# Editing a nanobody against a Lonsdalea DUF3850 protein

A lysine sits on a strand between two methionines, a positive charge among greasy neighbours. It belongs to our target, a DUF3850 domain-containing protein from Lonsdalea, and the binder facing it is a nanobody. Every structure and outcome here is a computed estimate, and none is measured.

The target, possibly one domain of the full protein: MTVRIHQMKMSSACFNAVELGKQRAVPVDGELGCEVGDVLSLREWSIGSNFSGRECAAVITHILIVSDILPMSGNKIPDYWVMLSIRPLTKTQLVEYVLNGGGE

The starting nanobody: QVQLVESGGGLVQPGGRLRLSCAASGFNFRLTDMQWYRQSPGTERELVAAILHGAFPADYGDSVKGRFTISRDNAKTTVYLEMNSLKPEDTATYYCSADQFDKEYWGRGTQVTVSS

This is the structural model for those sequences.
């Protein structure tokens, strides 16, 4: 089976933190349907520069469902959020990961 | 089909406030990046505000930063543009846009006129 890739725009501040390995978690809407082993393709974007051309990839290593650990109001049906634990991939590592069907 | 319907435009005095709405349908709104553009006659469209899907900060063009606020309501599939401290230079047709990477969708626009 092929590796699933989710493209996302990311602000410069967040992109820099992820690229430098300082941010290893990414919050997303659970509707995205991410699974462990999927790849995020993060593309730096801003209004001033549109896509800068900078892009990085990360494999999802763990998924925390945020609603499982937060109190919920009885009067509210919140959108649920997930926190994706990620491991950045170099360009070479990404190619190898995809060709090997996600490390198998 | 994708539909984007802007509303809330009008005539306002300098220093005034307006709130634009964009009702969206026909696509997965929660997973779509939403934007506001504006265009004055004789100029190219200017991207003024963007709100990405997910938990990332909104972004603004330099000309409106600090005065405009973009927000979204996923339950109502609606994006808003709160415009404060309006200037004559903000006079334009404002367009809502949906970005799905390979396709961009556009509304028909709503006119904002700032005049004393």
């Amino acid at each position: 089976m092929t590796v699933r890739i989710h493209q996302m725009k990311m602000s410069s501040a967040c992109f820099n933190a992820v690229e430098l390995g300082k941010q290893r978690a990414v919050p997303v809407d659970g509707e995205l349907g991410c699974e462990v082993g999927d790849v995020l393709s993060l593309r730096e974007w801003s209004i001033g520069s549109n896509f800068s051309g900078r892009e990085c990839a990360a494999v999802i290593t763990h998924i925390l469902i945020v609603s499982d650990i937060l109190p919920m109001s009885g009067n509210k049906i919140p959108d649920y959020w997930v926190m994706l634990s990620i491991r950045p991939l170099t360009k070479t590592q990404l190619v190898e990961y995809v060709l090997n069907g996600g490390g198998e | 089909q994708v539909q984007l319907v802007e509303s809330g435009g009008g005539l306002v005095q300098p220093g005034g406030r307006l709130r634009l709405s964009c009702a969206a349908s026909g696509f997965n709104f929660r997973l779509t990046d939403m934007q506001w553009y504006r265009q004055s006659p004789g100029t190219e469209r200017e991207l003024v505000a963007a709100i990405l899907h997910g938990a990332f900060p909104a972004d603004y063009g330099d000309s409106v930063k600090g005065r405009f606020t973009i927000s979204r309501d996923n339950a109502k599939t609606t994006v808003y543009l709160e415009m404060n401290s309006l200037k004559p230079e903000d006079t334009a047709t404002y367009y809502c846009s949906a970005d799905q990477f390979d396709k961009e969708y556009w509304g028909r626009g709503t006119q904002v006129t700032v005049s004393s």

Numbering runs sequentially along each chain, with no antibody scheme. Each step edits the nanobody and is compared with the incumbent, the best design so far.

## Arginine 30 to glutamine, phenylalanine 56 to leucine

In CDR1, Arg30 forms a salt bridge with target Asp29 and rests on Asp79. In CDR2, Phe56 lies against target Met8 and Met10. Should this pair go into affinity maturation?

No, predicted binding weakens. The variant has no reliable placement, and either the lost charge or the smaller hydrophobe could be responsible.

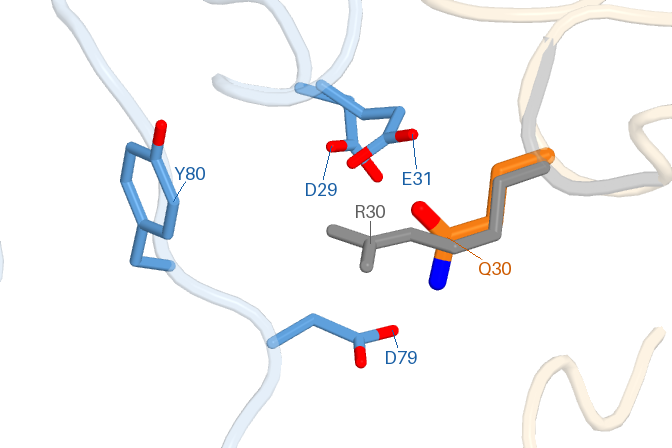
Arginine 30 to glutamine, overlaid on the earlier pose near Asp29 and Asp79, with the old side chain gray, the new orange and target residues blue. Only one of the repeated predictions is pictured each time, with dashes for its possible hydrogen bonds; the discussion ignores those that don't recur across predictions.

## Threonine 32 to alanine, alanine 55 to proline

Thr32 in CDR1 makes no steady contact, while Ala55 in CDR2 meets target Pro27 and Trp81. How do these edits affect binding?

Favourably, in the prediction, and both enter the incumbent. Pro55 adds target Val28, and Arg30 reaches Tyr80, though Leu52 loses Trp45 and Phe56 loses Met10. Proline may fill this nonpolar patch and stiffen the loop, but Ala32, still out of contact, could contribute indirectly.

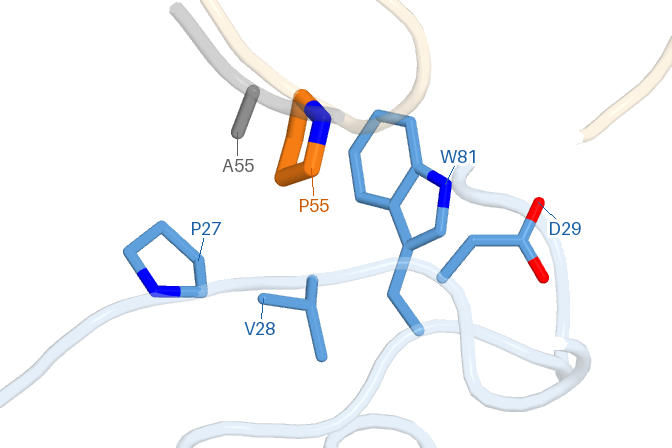
Alanine 55 to proline, with target Pro27, Val28 and Trp81.

## Arginine 30 to serine

Arg30 now bridges target Asp29 and Glu31 and leans on Tyr80. Is serine predicted to strengthen or weaken binding?

To weaken it greatly, leaving the pose uncertain. Serine probably lacks both the reach and the charge to engage this acidic patch.

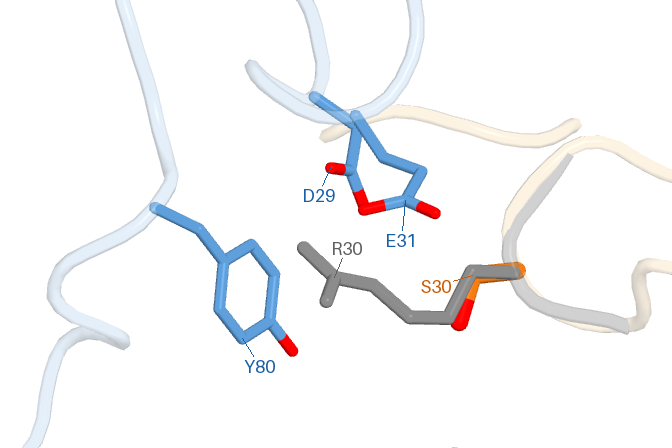
Arginine 30 to serine, overlaid on the earlier pose near target Asp29, Glu31 and Tyr80.

## Leucine 31 to phenylalanine, glycine 54 to arginine

Leu31 in CDR1 sits against target Asp29, Glu31 and Leu32, and Gly54 in CDR2 grazes Asp29. Would one expect this variant to bind less well?

Yes, much weaker binding is expected. Phe31 keeps the same partners, Arg54 touches target Val28 and hydrogen-bonds to the Lys9 backbone, and Phe56 moves from Met8 to Ser11 and Cys14. These contacts don't explain the drop, though a crowded ring or buried charge might.

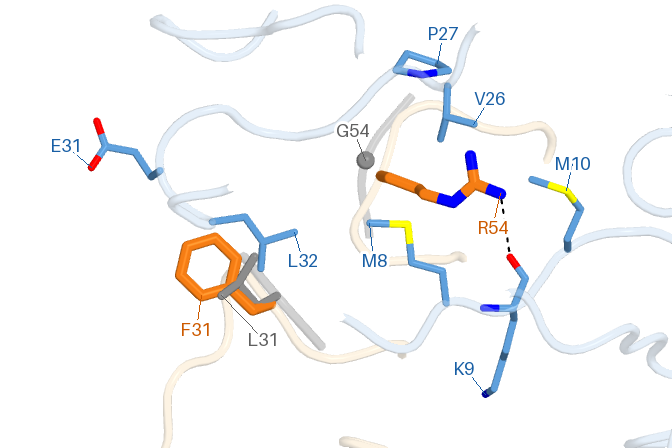
Leucine 31 to phenylalanine and glycine 54 to arginine, with target Met8, Lys9, Glu31 and Leu32.

## Phenylalanine 101 to leucine

Phe101 in CDR3 covers target Gln7, Met8, Lys9 and Phe51. Is leucine better, worse or a tie?

A predicted tie, so the incumbent stays. Leu101 holds no lasting contact, which suggests that the ring's packing adds little.

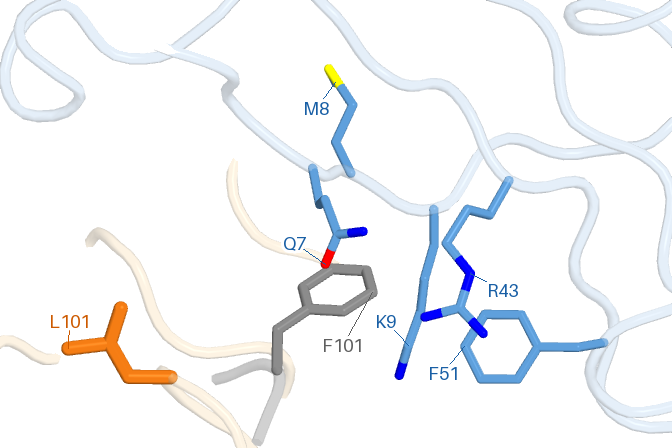
Phenylalanine 101 to leucine, with target Gln7, Met8, Lys9 and Phe51.

## Aspartate 33 to glutamate

Asp33 in CDR1 makes a salt bridge with target Lys9. Does lengthening it gain affinity?

No, predicted affinity falls sharply, and no dependable pose emerges. The charge is unchanged, so the extra methylene probably misplaces the carboxylate or crowds its neighbours.

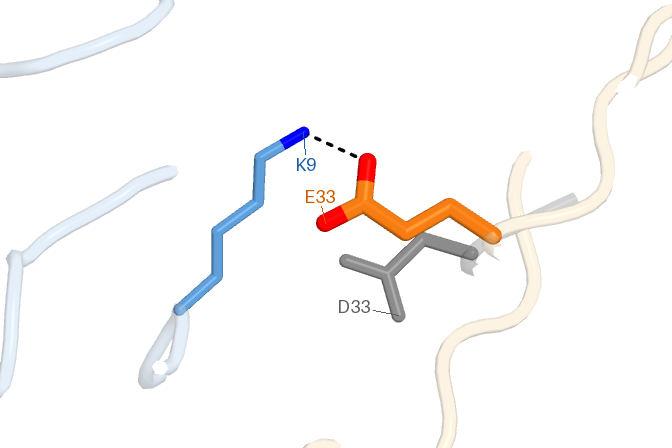
Aspartate 33 to glutamate, with target Lys9.

## Aspartate 33 to serine, phenylalanine 56 to leucine

Asp33 pairs with target Lys9, and Phe56 currently touches Met8 and Pro27. Are these edits worth carrying forward?

No, modelled binding is far poorer and the placement unclear. Serine cannot form the salt bridge, a plausible cause, but Leu56 may share the blame.

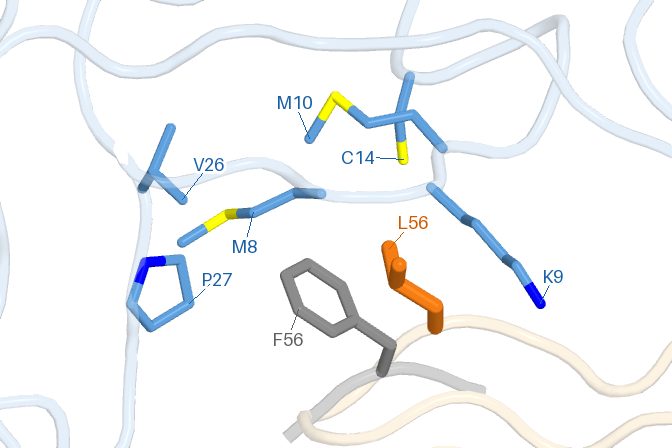
Phenylalanine 56 to leucine, with target Met8, Met10 and Pro27.

## Proline 55 to leucine, aspartate 99 to serine

Pro55 nestles against target Pro27, Val28 and Trp81, while Asp99 in CDR3 also forms a salt bridge with Lys9. What does this pair do to binding?

Predicted binding suffers. Leu55 loses Val28 and Ser99 only brushes Lys9, although Phe56 regains Met10. A looser loop or the missing charge could each account for it.

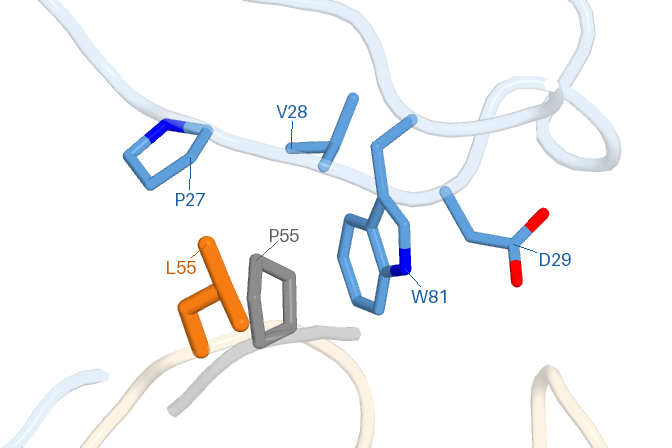
Proline 55 to leucine, with target Pro27, Val28 and Trp81.

## Asparagine 28 to lysine, phenylalanine 101 to leucine

Asn28 in CDR1 skims target Glu31, and Phe101 lies over Gln7 to Lys9 and Phe51. Is binding predicted to strengthen or weaken?

Neither; it stays about level, and the incumbent remains. Leu101 again loses contact, and Lys28 hardly meets Glu31, so its charge seems to go unused.

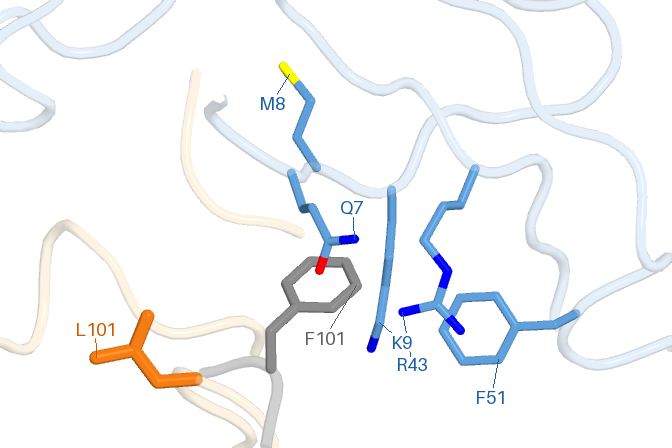
Phenylalanine 101 to leucine, with target Gln7, Lys9 and Phe51.

## Arginine 30 to glutamine, proline 55 to leucine

Arg30 engages target Asp29, Glu31 and Tyr80, and Pro55 meets Pro27, Val28 and Trp81. Should we anticipate weaker binding?

Yes, the prediction is far weaker, with no trustworthy pose. Losing arginine's charge fits the serine result, though Leu55 may add to the cost.

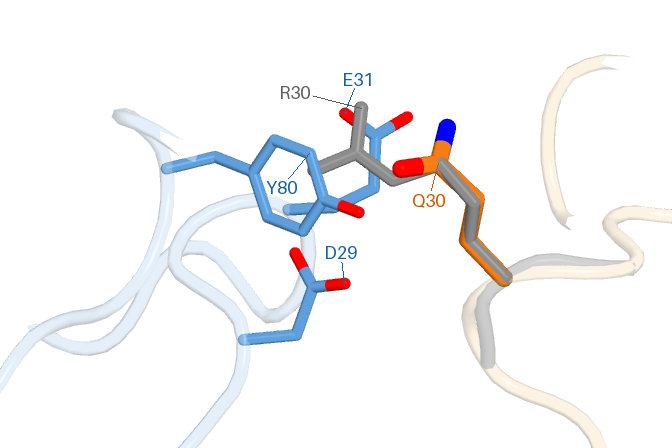
Arginine 30 to glutamine, overlaid on the earlier pose near target Asp29, Glu31 and Tyr80.

## Glycine 54 to leucine

Gly54, with no side chain, only grazes target Asp29. Better, worse or a tie?

Better, by prediction, and Leu54 joins the incumbent. It settles against target Met8 and Val28, while Leu52 recovers Trp45 and Phe56 trades Met8 for Met10 and Cys14. Leucine likely fills a nonpolar gap without bringing in a charge, as arginine does.

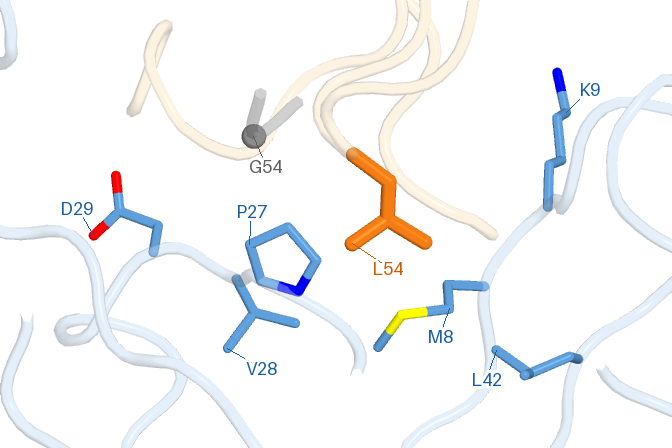
Glycine 54 to leucine, with target Met8 and Val28.

## Phenylalanine 56 to histidine

Phe56 now rests on target Met10 and Cys14. Is histidine a gain-of-affinity edit?

No, computed affinity drops steeply. His56 keeps both partners and adds target Ser11, so lost contact is not the explanation. A polar ring may be costly to bury beside these nonpolar side chains.

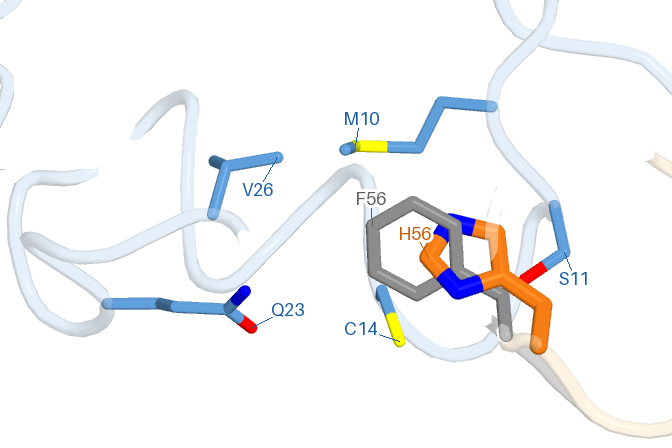
Phenylalanine 56 to histidine, with target Met10, Ser11 and Cys14.

## Arginine 30 to asparagine, proline 55 to aspartate

Arg30 holds target Asp29, Glu31 and Tyr80, and Pro55 touches Pro27 and Trp81. Do these edits belong in the next round?

No, they lower predicted binding, and the nanobody shifts. Asn30 ends up just reaching target Ser73, Asp55 hydrogen-bonds to Ser11, and Leu54 leaves Met8 and Val28. Neither new side chain seems suited to its predecessor's patch.

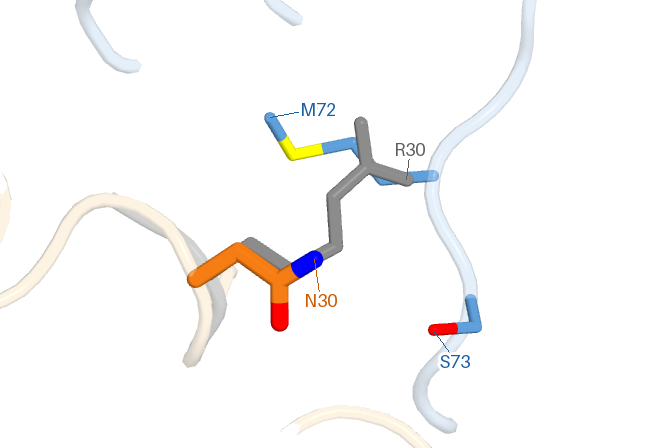
Arginine 30 to asparagine, with the old binder overlaid on the new pose near target Met72 and Ser73.

## Asparagine 28 to aspartate, proline 55 to asparagine

In this incumbent, Asn28 hydrogen-bonds to target Glu31, and Pro55 lies on Pro27 and Trp81. How is binding affected?

Unfavourably, in the model. Asp28 loses its contact, perhaps repelled by Glu31, and polar Asn55 keeps only Trp81. Either could outweigh the contacts Phe101 gains with target Met8 and Phe51.

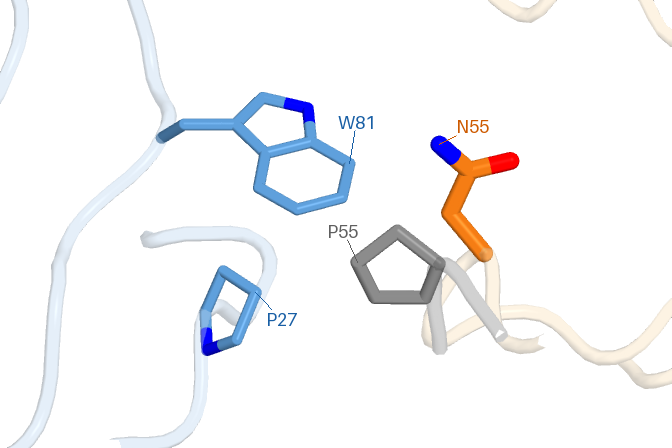
Proline 55 to asparagine, with target Pro27 and Trp81.

## Aspartate 59 to phenylalanine

Asp59 in CDR2 touches target Ile47 and hydrogen-bonds to its backbone. Will phenylalanine strengthen or weaken predicted binding?

It weakens it substantially, and the pose becomes doubtful. The ring cannot make that hydrogen bond and may be too bulky beside the target's loop.

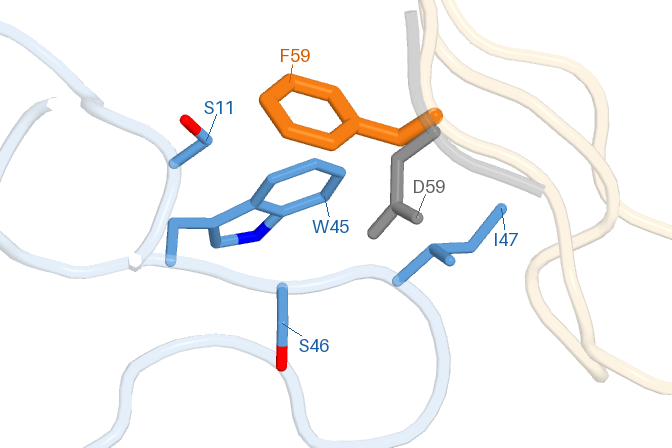
Aspartate 59 to phenylalanine, with target Trp45, Ser46 and Ile47.

## Leucine 31 to glutamine, proline 57 to isoleucine

Leu31 contacts target Asp29 and Leu32, while Pro57 in CDR2 brushes Ser11 and Cys14. Would one expect this variant to trail the incumbent?

Yes, predicted binding is far weaker. Gln31 retains only Leu32, and Ile57 skims target Lys9 to Ser11. Phe56 swaps Met10 and Cys14 for Trp81, and Arg30 loses Tyr80. Added polarity at 31 or lost rigidity at 57 may unsettle the loops.

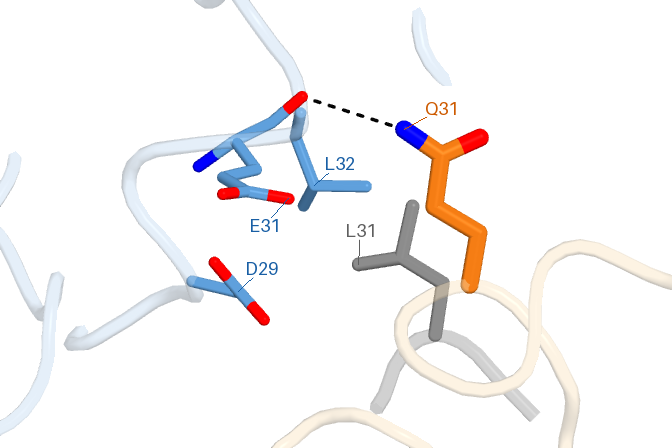
Leucine 31 to glutamine, with target Asp29, Glu31 and Leu32.

## Leucine 52 to aspartate

Leu52 in CDR2 spans target Lys9, Met10, Ser11 and Trp45. Does aspartate come out better, worse or tied?

Far worse in the prediction, with no credible placement. Although Lys9 is close, this spot probably needs a hydrophobe against the tryptophan and the lysine's carbon chain.

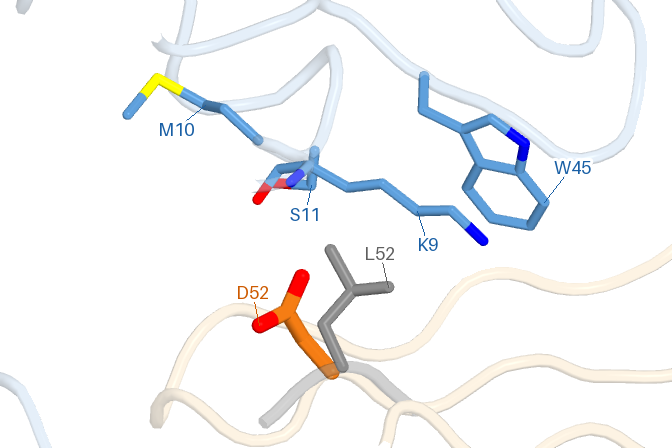
Leucine 52 to aspartate, overlaid on the earlier pose near target Lys9 and Trp45.

## Asparagine 28 to arginine, leucine 54 to proline

Asn28 hydrogen-bonds to target Glu31, and Leu54 sits against Met8 and Val28. Does this pair raise affinity?

No, predicted affinity declines. Arg28 gains a salt bridge with Glu31 and a hydrogen bond to its backbone, but Pro54 gives up both partners for target Trp81. The lost packing or a constrained backbone may outweigh the new ion pair.

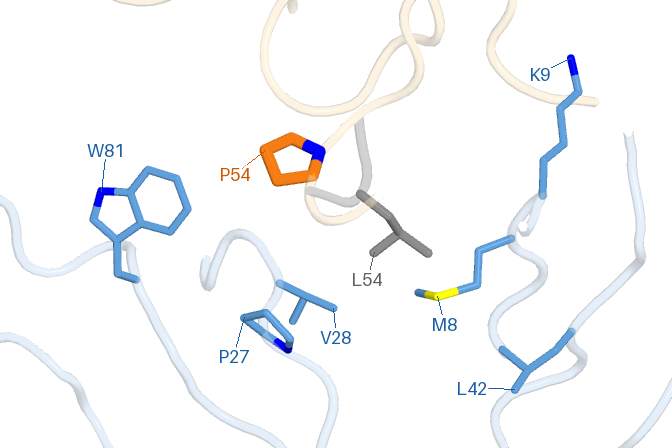
Leucine 54 to proline, with target Met8, Val28 and Trp81.

## Histidine 53 to methionine, phenylalanine 56 to glycine

His53 in CDR2 lightly touches target Met8, Leu32 and Trp81, and Phe56 rests on Met10 and Cys14. Should these edits go forward?

Yes, predicted binding improves greatly, and this becomes the incumbent. Met53 presses on target Met8, Leu54 exchanges Val28 for Met10, and Pro57 reaches Ala13, while Gly56 just grazes Cys14. Methionine suits the greasy surface, and glycine may let the loop settle where histidine would leave a polar ring. Neither edit is tested alone, so the credit cannot be assigned.

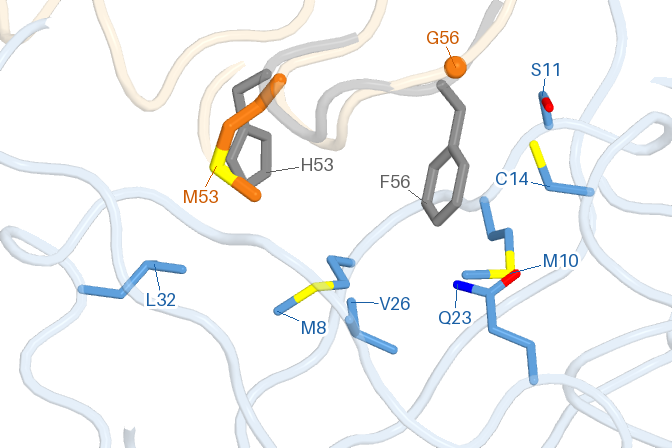
Histidine 53 to methionine and phenylalanine 56 to glycine, with target Met8, Met10 and Cys14.

## What this target wants

That last variant is the best overall, with a confidently modelled interface and far better predicted binding than the start. It carries Ala32, Met53, Leu54, Pro55 and Gly56.

Its sequence: QVQLVESGGGLVQPGGRLRLSCAASGFNFRLADMQWYRQSPGTERELVAAILMLPGPADYGDSVKGRFTISRDNAKTTVYLEMNSLKPEDTATYYCSADQFDKEYWGRGTQVTVSS

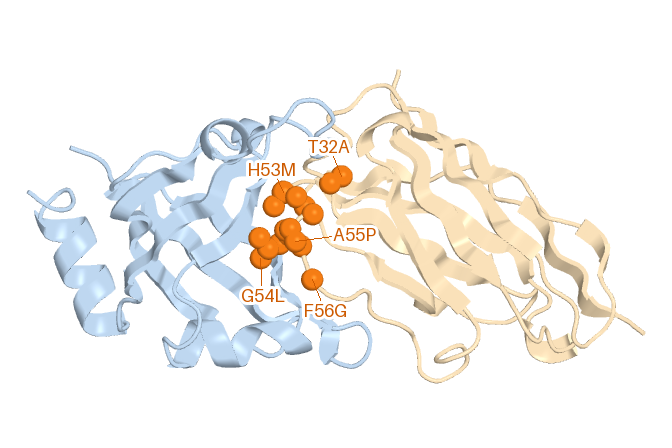
The final complex, with the target pale blue, the binder pale orange and side chains that differ from the start as orange spheres.

The predictions favor a nonpolar CDR2 flanked by precise polar contacts. Binder Leu52, Met53 and Leu54 cover target Met8 to Ser11 and Trp45, and Pro55 meets Pro27 and Trp81. Binder Leu47 and Ala50, never edited, lie against target Trp45 and Ile47, and Leu31 against Leu32.

Around that core, they favor arginine at 30 for target Asp29 and Glu31, aspartate at 33 and probably 99 for Lys9, and aspartate at 59 for the Ile47 backbone. Phe101 appears replaceable, and position 56 needs no ring, at least alongside Met53.

They disfavor a short, neutral residue at 30, a longer acid at 33, a charge at 52, histidine at 56 and phenylalanine at 59. Replacing Leu31 or Pro55 also looks risky, though only paired edits test this.